Mutating a nanobody against a Paenibacillus DUF1433 protein

The target was a DUF1433 domain-containing protein from Paenibacillus: MRYPTQTPVGNRNIRLLKYFSLLLLTLCTVTIATGCGGLSDKEAKTFYKKAIPIGQKYFQEHYDAEIIFTDYDINMPNSSTMFLYGYVKNDQTINISLSLDIPSMEIRSAKGPEDFIKKRIQ

The starting nanobody, numbered sequentially along its chain: EVQLQASGGGLVQAGGSLRLSCAASGRTSRIGVMAWFRQAPGKEREFVTAIYLLDGITSYTDSVKGRFTISRDNAKNTVYLEMNSLKPEDTAVYYCATRPRGSPGNIFVPSQYQYWGQGTQVTVSS

Modelled complex:
Amino acid sequence: MRYPTQTPVGNRNIRLLKYFSLLLLTLCTVTIATGCGGLSDKEAKTFYKKAIPIGQKYFQEHYDAEIIFTDYDINMPNSSTMFLYGYVKNDQTINISLSLDIPSMEIRSAKGPEDFIKKRIQ
Amino acid sequence: EVQLQASGGGLVQAGGSLRLSCAASGRTSRIGVMAWFRQAPGKEREFVTAIYLLDGITSYTDSVKGRFTISRDNAKNTVYLEMNSLKPEDTAVYYCATRPRGSPGNIFVPSQYQYWGQGTQVTVSS
């Protein structure tokens, strides 16, 4: 799985004042799907928290697997796609990712080891 | 670039305790996992424990479960390894290492880690 972890997701100045964060939040709530200049860390974490149970249900329904999610990322500053990363409970060698559109929370795809992904239950 | 400084090693008697620290500096905002590995003389580096910095989820190798505790202080960009009930088998150089955020992979494999500290010696006498 090659997420572009070298991405400029962190190119936002982390030391921006709360004022800038609030302004960005307001603007992005109107234009998130149109790729405003990026989500604040707070906004992204809020989407992540909402996405966790959705992703857990998805892997339970389609892979009969309980996932522990550990991280997220957003592919590009103007992307409306969030990636969730995690592993199968009690087998940390099986690492998976799930992509979702935000704010809709529609699941786009799941990735992981070939032998795990092949077990998908449609 | 990330730099890692491991410290807190030393000589202790079996049954004793030590607390290791690993302080990160540089571009720390992109660190996703911090881990401890150890290498005993004549052996390969082996995984000890890790912590996922976002949610604080931890993993431990079986031989240290219940004796070792990893914790984090995100404000100081530092993780700690509290080692209790130490055994002579725990004697090793302990290395801290990091993986970036959004980088899925096997946390148990040293080659999956991007940055490494210099190590700190832990010696447990019987």
């Amino acid at each position: 799985m090659r997420y572009p972890t070298q991405t400029p997701v962190g190119n936002r100045n982390i030391r921006l004042l709360k004022y800038f964060s609030l302004l960005l939040l307001t603007l992005c709530t109107v234009t998130i799907a149109t790729g405003c200049g990026g989500l604040s860390d707070k906004e992204a974490k809020t989407f992540y928290k909402k996405a966790i149970p959705i992703g857990q249900k998805y892997f339970q329904e389609h892979y009969d697997a309980e996932i522990i999610f550990t991280d997220y990322d957003i592919n590009m500053p103007n992307s409306s796609t969030m990636f969730l990363y995690g592993y199968v409970k009690n087998d940390q060698t099986i690492n998976i990712s799930l992509s979702l559109d935000i704010p809709s929370m529609e699941i786009r795809s799941a990735k992981g080891p070939e032998d795990f992904i092949k077990k998908r239950i449609q | 670039e990330v730099q890692l400084q491991a410290s807190g090693g030393g000589l202790v008697q079996a049954g004793g305790s030590l607390r290791l620290s690993c302080a990160a500096s540089g571009r720390t905002s992109r660190i996703g996992v911090m881990a401890w590995f150890r290498q005993a003389p004549g052996k390969e580096r082996e995984f000890v424990t890790a912590i996922y910095l976002l949610d604080g989820i931890t993993s431990y190798t079986d031989s240290v479960k219940g004796r070792f505790t990893i914790s984090r202080d995100n404000a100081k960009n530092t993780v700690y390894l509290e080692m209790n009930s130490l055994k002579p088998e725990d004697t090793a150089v302990y290395y801290c290492a990091t993986r970036p955020r959004g980088s899925p992979g096997n946390i148990f494999v040293p080659s999956q880690y991007q940055y490494w500290g210099q190590g700190t010696q832990v010696t447990v006498s019987s």

All structures and binding outcomes described here were computed, not measured.

The first mutant combined Thr58Tyr in the binder's CDR2 with Pro104Ile and Ile107Gly in CDR3. Compared with the starting design, it produced far looser predicted binding. Pro104 had rested against target Tyr85, while Thr58 and Ile107 had only grazed target Gln92. The mutant had no reliable placement on the target. Trading a rigid proline away while adding a flexible glycine may have unsettled CDR3, but no single mutation could be blamed, and none was kept.

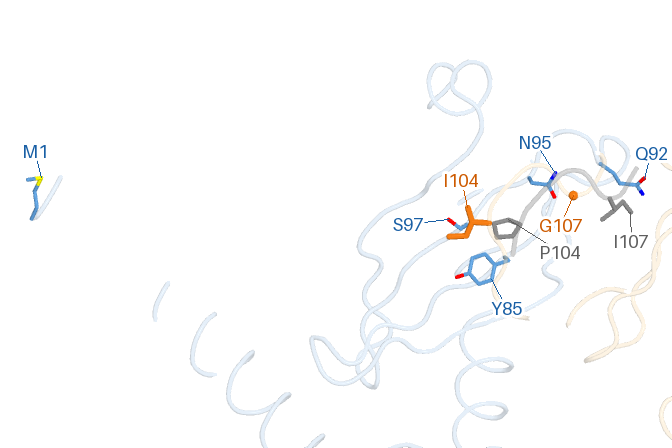
Pro104Ile and Ile107Gly near target Tyr85, Gln92 and Asn95, with old side chains gray, new ones orange and target residues blue. Each close-up shows one of several predicted models, with close polar atoms joined by dashes; only those that persist from model to model count as bonds in the text.

With Tyr52His in CDR2 and Gly102Ile in CDR3, the modeled interface was much poorer than that of the starting design. Tyr52 had lain against target Thr70 and Tyr87, and the backbone of Gly102 had hydrogen-bonded to target Asp71. No convincing complex remained. Histidine offers a smaller ring, and isoleucine cannot adopt many of the backbone shapes open to glycine, so either could have contributed.

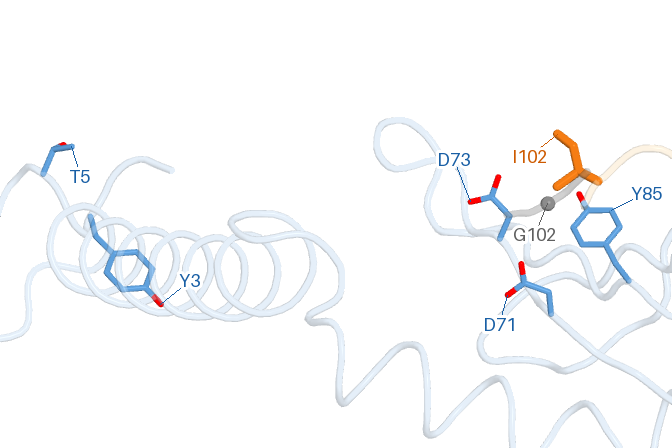
Gly102Ile near target Asp71, Asp73 and Tyr85.

With Phe108Leu in CDR3, the binder's hold on the target was predicted to tighten. Phe108 had leaned on target Gln92 and Thr93, whereas leucine leaned on Thr93 alone and the binder shifted position. Binder Tyr52 left target Thr70, settled against Asn95, and hydrogen-bonded to that residue and to the backbone of Gln92. Binder Leu54 lost touch with target Tyr48 and Tyr72. The smaller, still hydrophobic side chain apparently allowed a better seating overall, and this mutant became the best design so far.

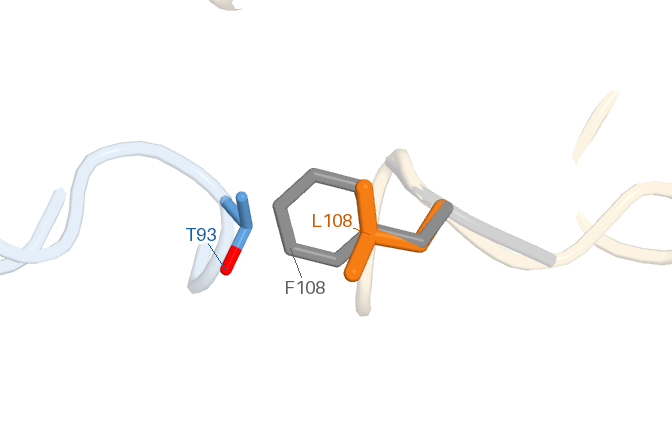
Phe108Leu beside target Thr93, with the previous binder overlaid on the new pose.

Modeling suggested that, upon Leu54Thr in CDR2 and Arg99Tyr and Pro104Ala in CDR3, the binder gained affinity. Thr54 gave up leucine's packing on target Asp71 and only brushed Thr70. Tyr99, like the arginine before it, skimmed target Asn95, and Ala104 kept the contacts with target Ile96 and Lys111 that proline had by then acquired. Elsewhere, binder Tyr52 now packed against target Gln92, and binder Asn106 against Thr93. The mutated residues' own contacts did not explain the gain, and all three mutations were carried forward together.

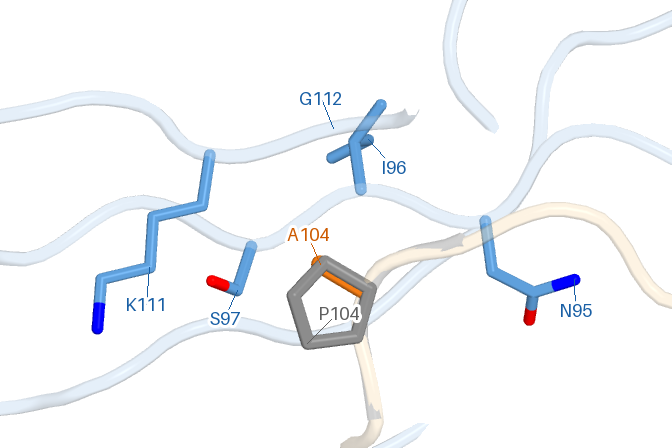
Pro104Ala near target Asn95, Ile96 and Lys111.

What Arg30Thr in CDR1 and Gly105Asp in CDR3 produced was much weaker predicted binding. Arg30 had formed a salt bridge with target Asp73, and Gly105 a backbone-to-backbone hydrogen bond with target Asn95. The mutant could not be placed with confidence. Threonine cannot supply the positive charge, and aspartate may have crowded a spot where the two main chains met. Both were dropped.

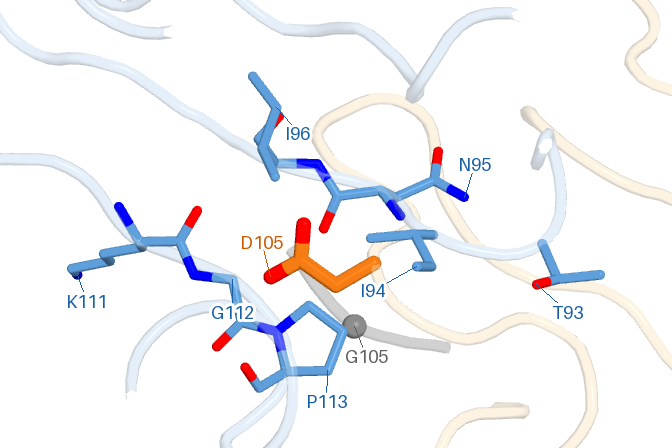
Gly105Asp near target Thr93, Asn95 and Pro113, with the mutant overlaid on the earlier pose.

Given Tyr52Thr and Ser59His in CDR2, the mutant was expected to fall far short of the best design so far. Tyr52 had packed against target Tyr87, Gln92 and Asn95 while hydrogen-bonding to the latter two, but threonine made no lasting contact. His59 rested on target Thr93, which serine had hardly reached, and binder Asp55 lost its hydrogen bond to target Tyr87. The new histidine contact probably could not make up for a ring that both covered surface and carried a hydroxyl. The mutant was set aside.

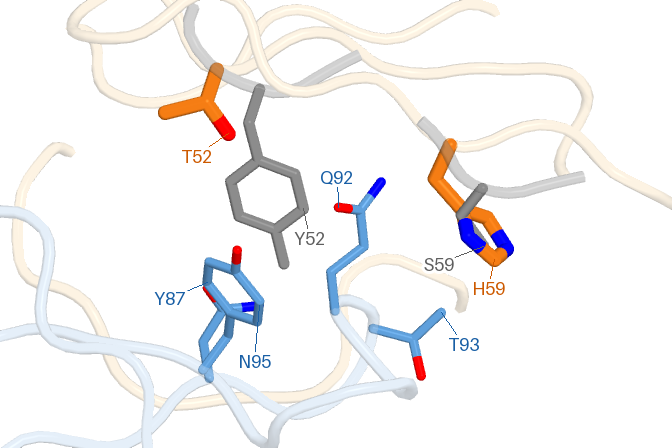
Tyr52Thr and Ser59His with target Tyr87, Gln92, Thr93 and Asn95.

Gly105Ser, Ile107Asn and Leu108Pro in CDR3, compared with the best design so far, gave far looser computed binding. This stretch had run along the target, with the backbone of Gly105 bonded to that of target Asn95 and the backbone of Ile107 to that of target Thr93. Ile107 and Leu108 had also packed on Thr93. No dependable pose survived, perhaps because the mutations together altered the loop's shape and its nonpolar face. None was retained.

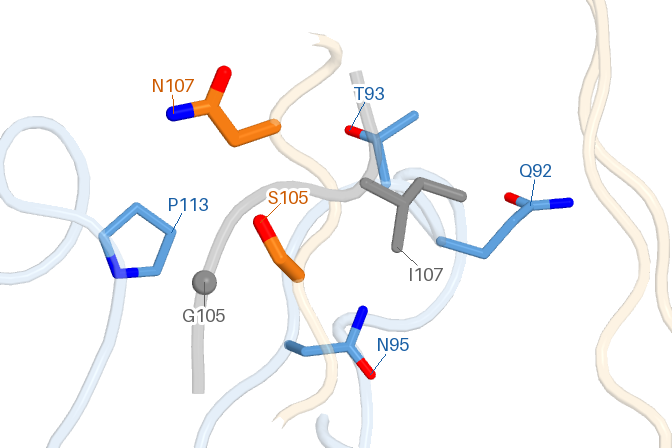
Ile107Asn and Gly105Ser near target Gln92, Thr93 and Asn95, with the mutant overlaid on the earlier pose.

For Ser103Asn with the reversion Leu108Phe, the predicted interface was much worse than that of the best design so far. Ser103 had brushed target Asn95, and asparagine found no stable partner. Phe108 scarcely reached target Thr93, the binder shifted, and its Ile107 lost both the backbone bond and the packing with Thr93. This fitted the earlier preference for leucine at 108, although Asn103 may have shared the blame. Leucine and serine stayed.

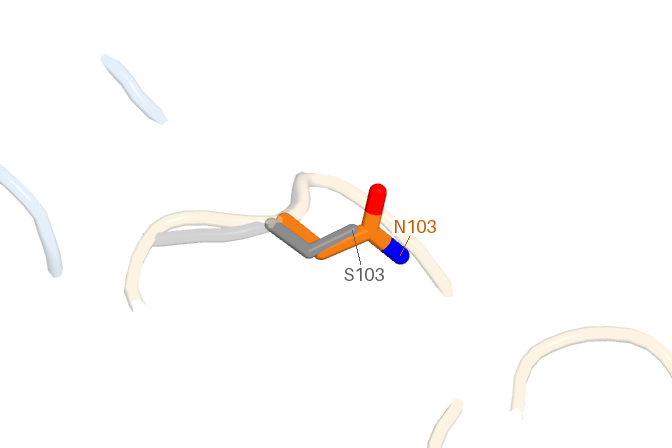
Ser103Asn, with no target residue near enough to be drawn.

With Ile107Gln alone, the binder's hold was predicted to loosen greatly. Ile107 had met target Thr93 through both main chain and side chain, and the mutant had no credible docking position. Glutamine can make the same backbone bond in principle, so the side chain evidently mattered. A branched, nonpolar residue probably suits the methyl group of threonine and favors an extended backbone. Isoleucine was kept.

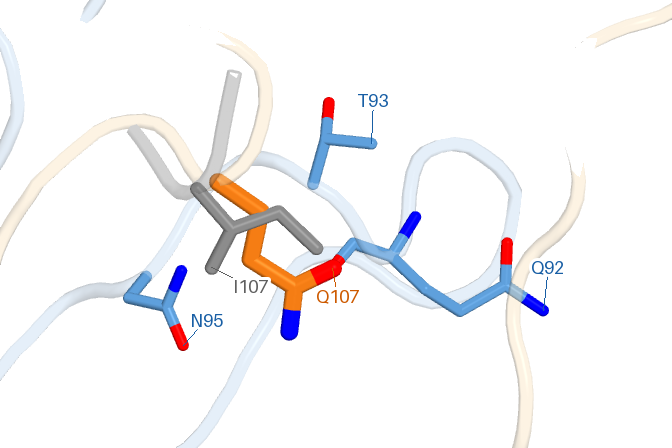
Ile107Gln near target Gln92, Thr93 and Asn95.

The model indicated that, upon Asp55Thr in CDR2 and Asn106Gly in CDR3, the binder lost affinity. Asp55 had hydrogen-bonded to target Tyr87. In a shifted pose, Thr55 instead lay against target Tyr48, Thr70 and Tyr72 and bonded to the backbone of Thr70. Gly106 lost asparagine's packing on target Thr93 and only grazed Asn95. Binder Thr54 picked up target Asp71 and Tyr72, while binder Tyr52 left Tyr87 and Gln92 for Thr70. The new contacts seemed to be worth less than those surrendered, and the mutations were discarded.

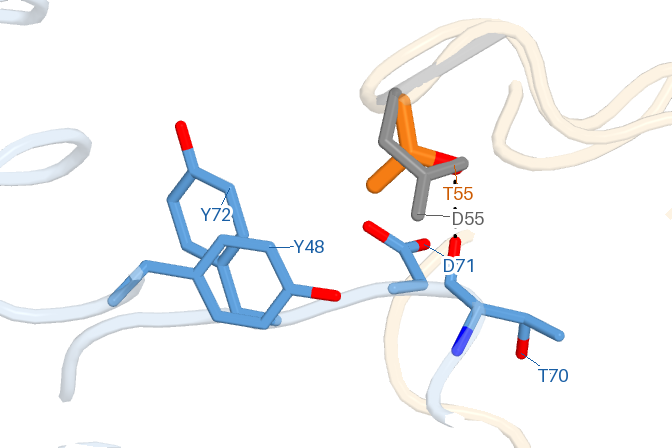
Asp55Thr with target Tyr48, Thr70, Asp71 and Tyr72, with the previous binder overlaid on the new pose.

What the reversion Thr54Leu and the CDR3 mutation Ala104Gly produced was tighter predicted binding. Leu54 packed against target Thr70 and Asp71, improving on threonine's faint contact. Gly104 exchanged alanine's packing on target Ile96 and Lys111 for backbone hydrogen bonds to Asn95 and to the main chain of Gly112. Binder Tyr99 now packed against and hydrogen-bonded to target Asn95, which binder Tyr52 released. Binder Arg101 came to lie on target Tyr85, and binder Asn106 left Thr93. Glycine may have let the loop approach more closely, though leucine's share could not be separated. This became the best design so far.

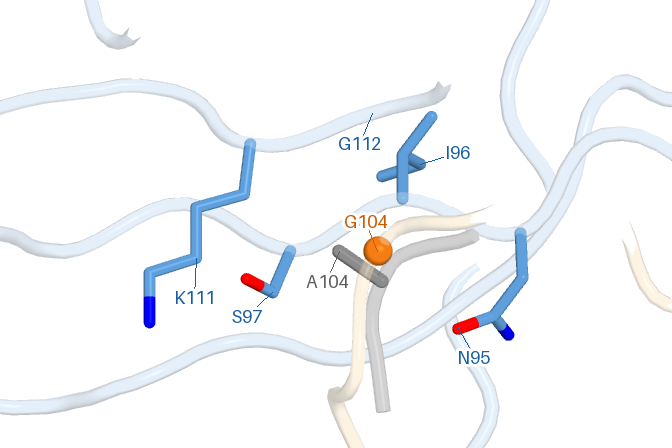
Ala104Gly near target Asn95, Ile96, Lys111 and Gly112.

Given Ile57Leu in CDR2, the mutant was expected to bind far less well than the best design so far. Ile57 had nestled against target Tyr87 and Gln92, and with leucine the complex became uncertain. The two side chains have the same size and similar hydrophobicity, so the result pointed to shape, possibly isoleucine's branch next to the backbone. Ile57 stayed.

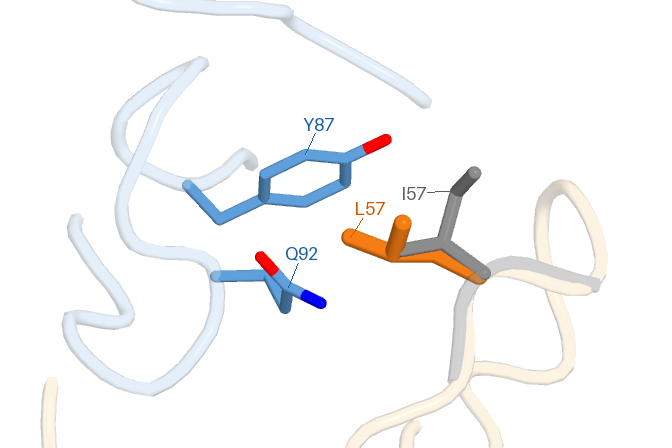
Ile57Leu beside target Tyr87 and Gln92, with the mutant overlaid on the earlier pose.

Gly102Tyr in CDR3, compared with the best design so far, produced much looser modeled binding. The backbone of Gly102 had by now been hydrogen-bonding to target Ser97, and the mutant lacked a trustworthy pose. As with the earlier isoleucine, a large side chain may have had no room or may have prevented a turn that glycine allowed. Glycine was retained.

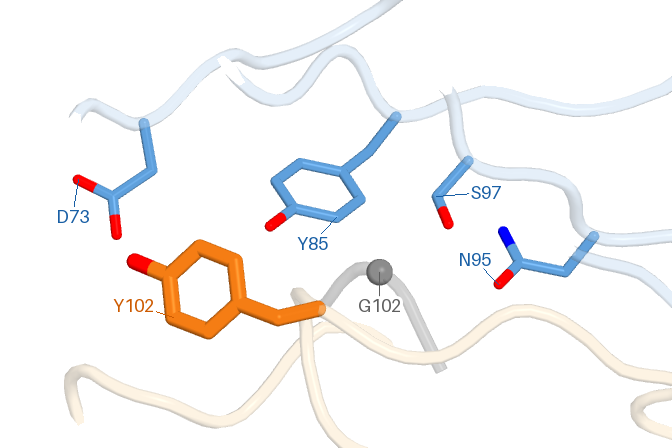
Gly102Tyr near target Asp73, Tyr85, Asn95 and Ser97.

For Ser59Tyr in CDR2 with Gly102Val and Gly104Leu in CDR3, the computed interface was far poorer than that of the best design so far. Ser59 had lain at the fringe of target Gln92 and Thr93, while the glycines had bonded through their backbones to target Ser97, Asn95 and Gly112. No firm placement emerged. Added bulk at the loop's tip was a plausible cause, though Tyr59 could not be excluded, and the mutant was dropped.

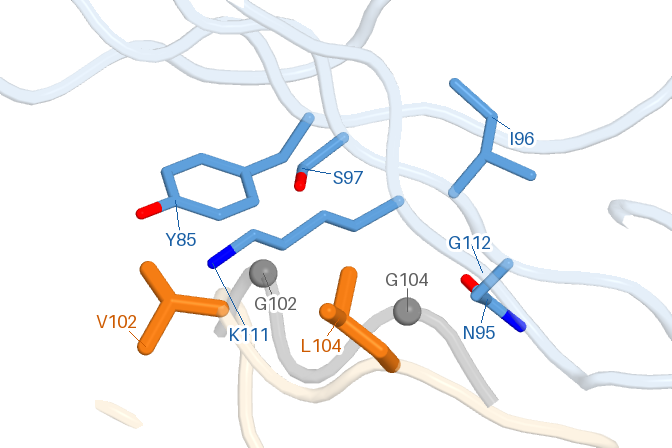
Gly104Leu and Gly102Val near target Tyr85, Asn95, Ser97 and Gly112.

With Arg101Leu, Gly104Ser and Leu108Tyr in CDR3, the binder's hold was predicted to slacken sharply. Arg101 had formed salt bridges with target Asp71 and Asp73, bonded to the backbone of Tyr72 and lain on Tyr85. The mutant had no well-defined pose. Leucine cannot replace those polar interactions, but the side chain added at 104 and the ring returned to 108, beside target Thr93, could also have hurt. All three were left behind.

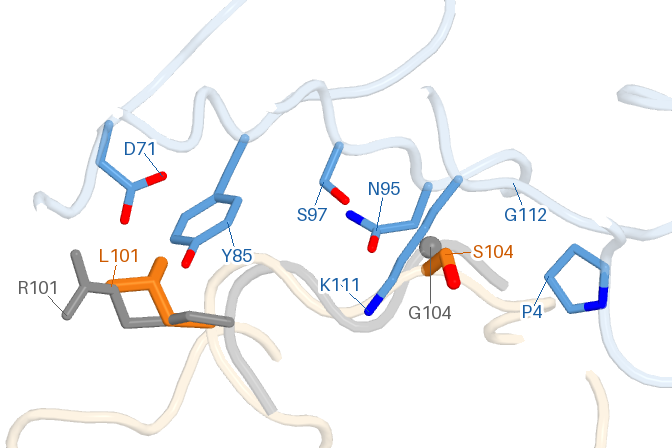
Arg101Leu and Gly104Ser near target Asp71, Tyr85, Asn95 and Gly112, with the mutant overlaid on the earlier pose.

Modeling suggested that, upon Ile57Tyr in CDR2 and Ser103Asn and Gly104Glu in CDR3, the binder lost much of its affinity. Ile57 had packed on target Tyr87 and Gln92, Ser103 had skimmed target Asn95 and Lys111, and Gly104 had bonded to target Asn95 and Gly112. The mutant could not be reliably positioned, despite the chance for glutamate to pair with Lys111. Each mutation added bulk, which may have spoiled a close fit, and none was adopted.

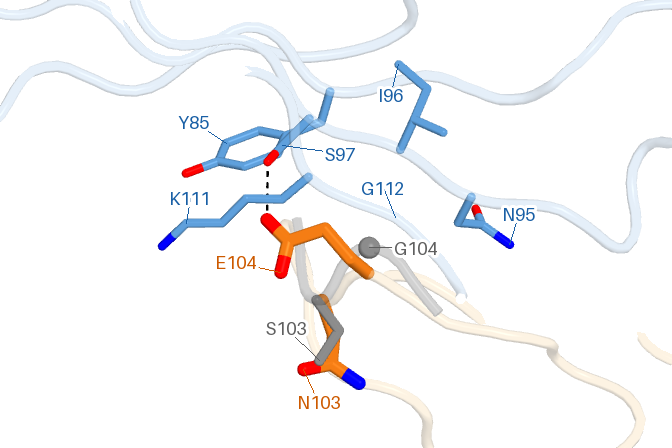
Gly104Glu and Ser103Asn near target Asn95, Ser97, Lys111 and Gly112.

What Ile107Gln produced, now in the design carrying Leu54 and Gly104, was far weaker predicted binding. Ile107 had still packed against target Thr93 and paired with its backbone, and the mutant again had no convincing pose. The changes elsewhere had apparently not eased the need for isoleucine, which stayed.

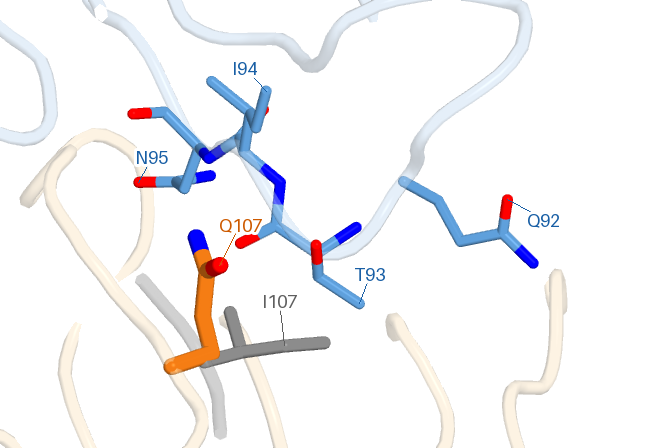
Ile107Gln near target Gln92, Thr93, Ile94 and Asn95, with the mutant overlaid on the earlier pose.

The best design overall carried Arg99Tyr, Pro104Gly and Phe108Leu, with position 54 back at leucine. It had a confidently modeled interface and was predicted to bind far better than the starting design.

Its sequence was: EVQLQASGGGLVQAGGSLRLSCAASGRTSRIGVMAWFRQAPGKEREFVTAIYLLDGITSYTDSVKGRFTISRDNAKNTVYLEMNSLKPEDTAVYYCATYPRGSGGNILVPSQYQYWGQGTQVTVSS

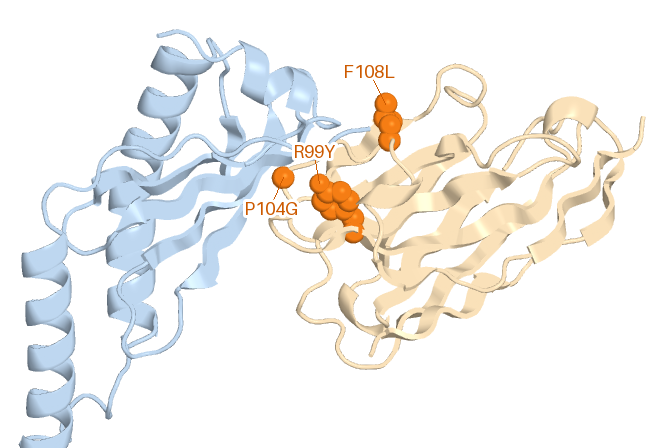
The final complex, with the target pale blue, the binder pale orange and side chains that differ from the start as orange spheres.

Against this target, the predictions favored a CDR3 able to lay its backbone along target Thr93, Asn95 and Ser97 and reach Gly112. That meant glycines at binder positions 102, 104 and 105, followed by branched, nonpolar Ile107 and Leu108 against target Thr93, with binder Tyr99 meeting target Asn95. The favored design answered target Asp71 and Asp73 with positive charge from binder Arg101 and Arg30, although neither arginine was tested alone. In CDR2, it placed the ring of Tyr52 and the side chain of Ile57 on target Tyr87 and Gln92, with Asp55 hydrogen-bonding to Tyr87 and Leu54 covering target Thr70 and Asp71.

Single mutations argued most directly against glutamine at 107, tyrosine at 102, phenylalanine at 108 and even leucine at 57. Combined mutations also cautioned, less certainly, against adding side chains at 104 and 105, shrinking Tyr52, or pulling CDR2 away from target Tyr87 and Gln92.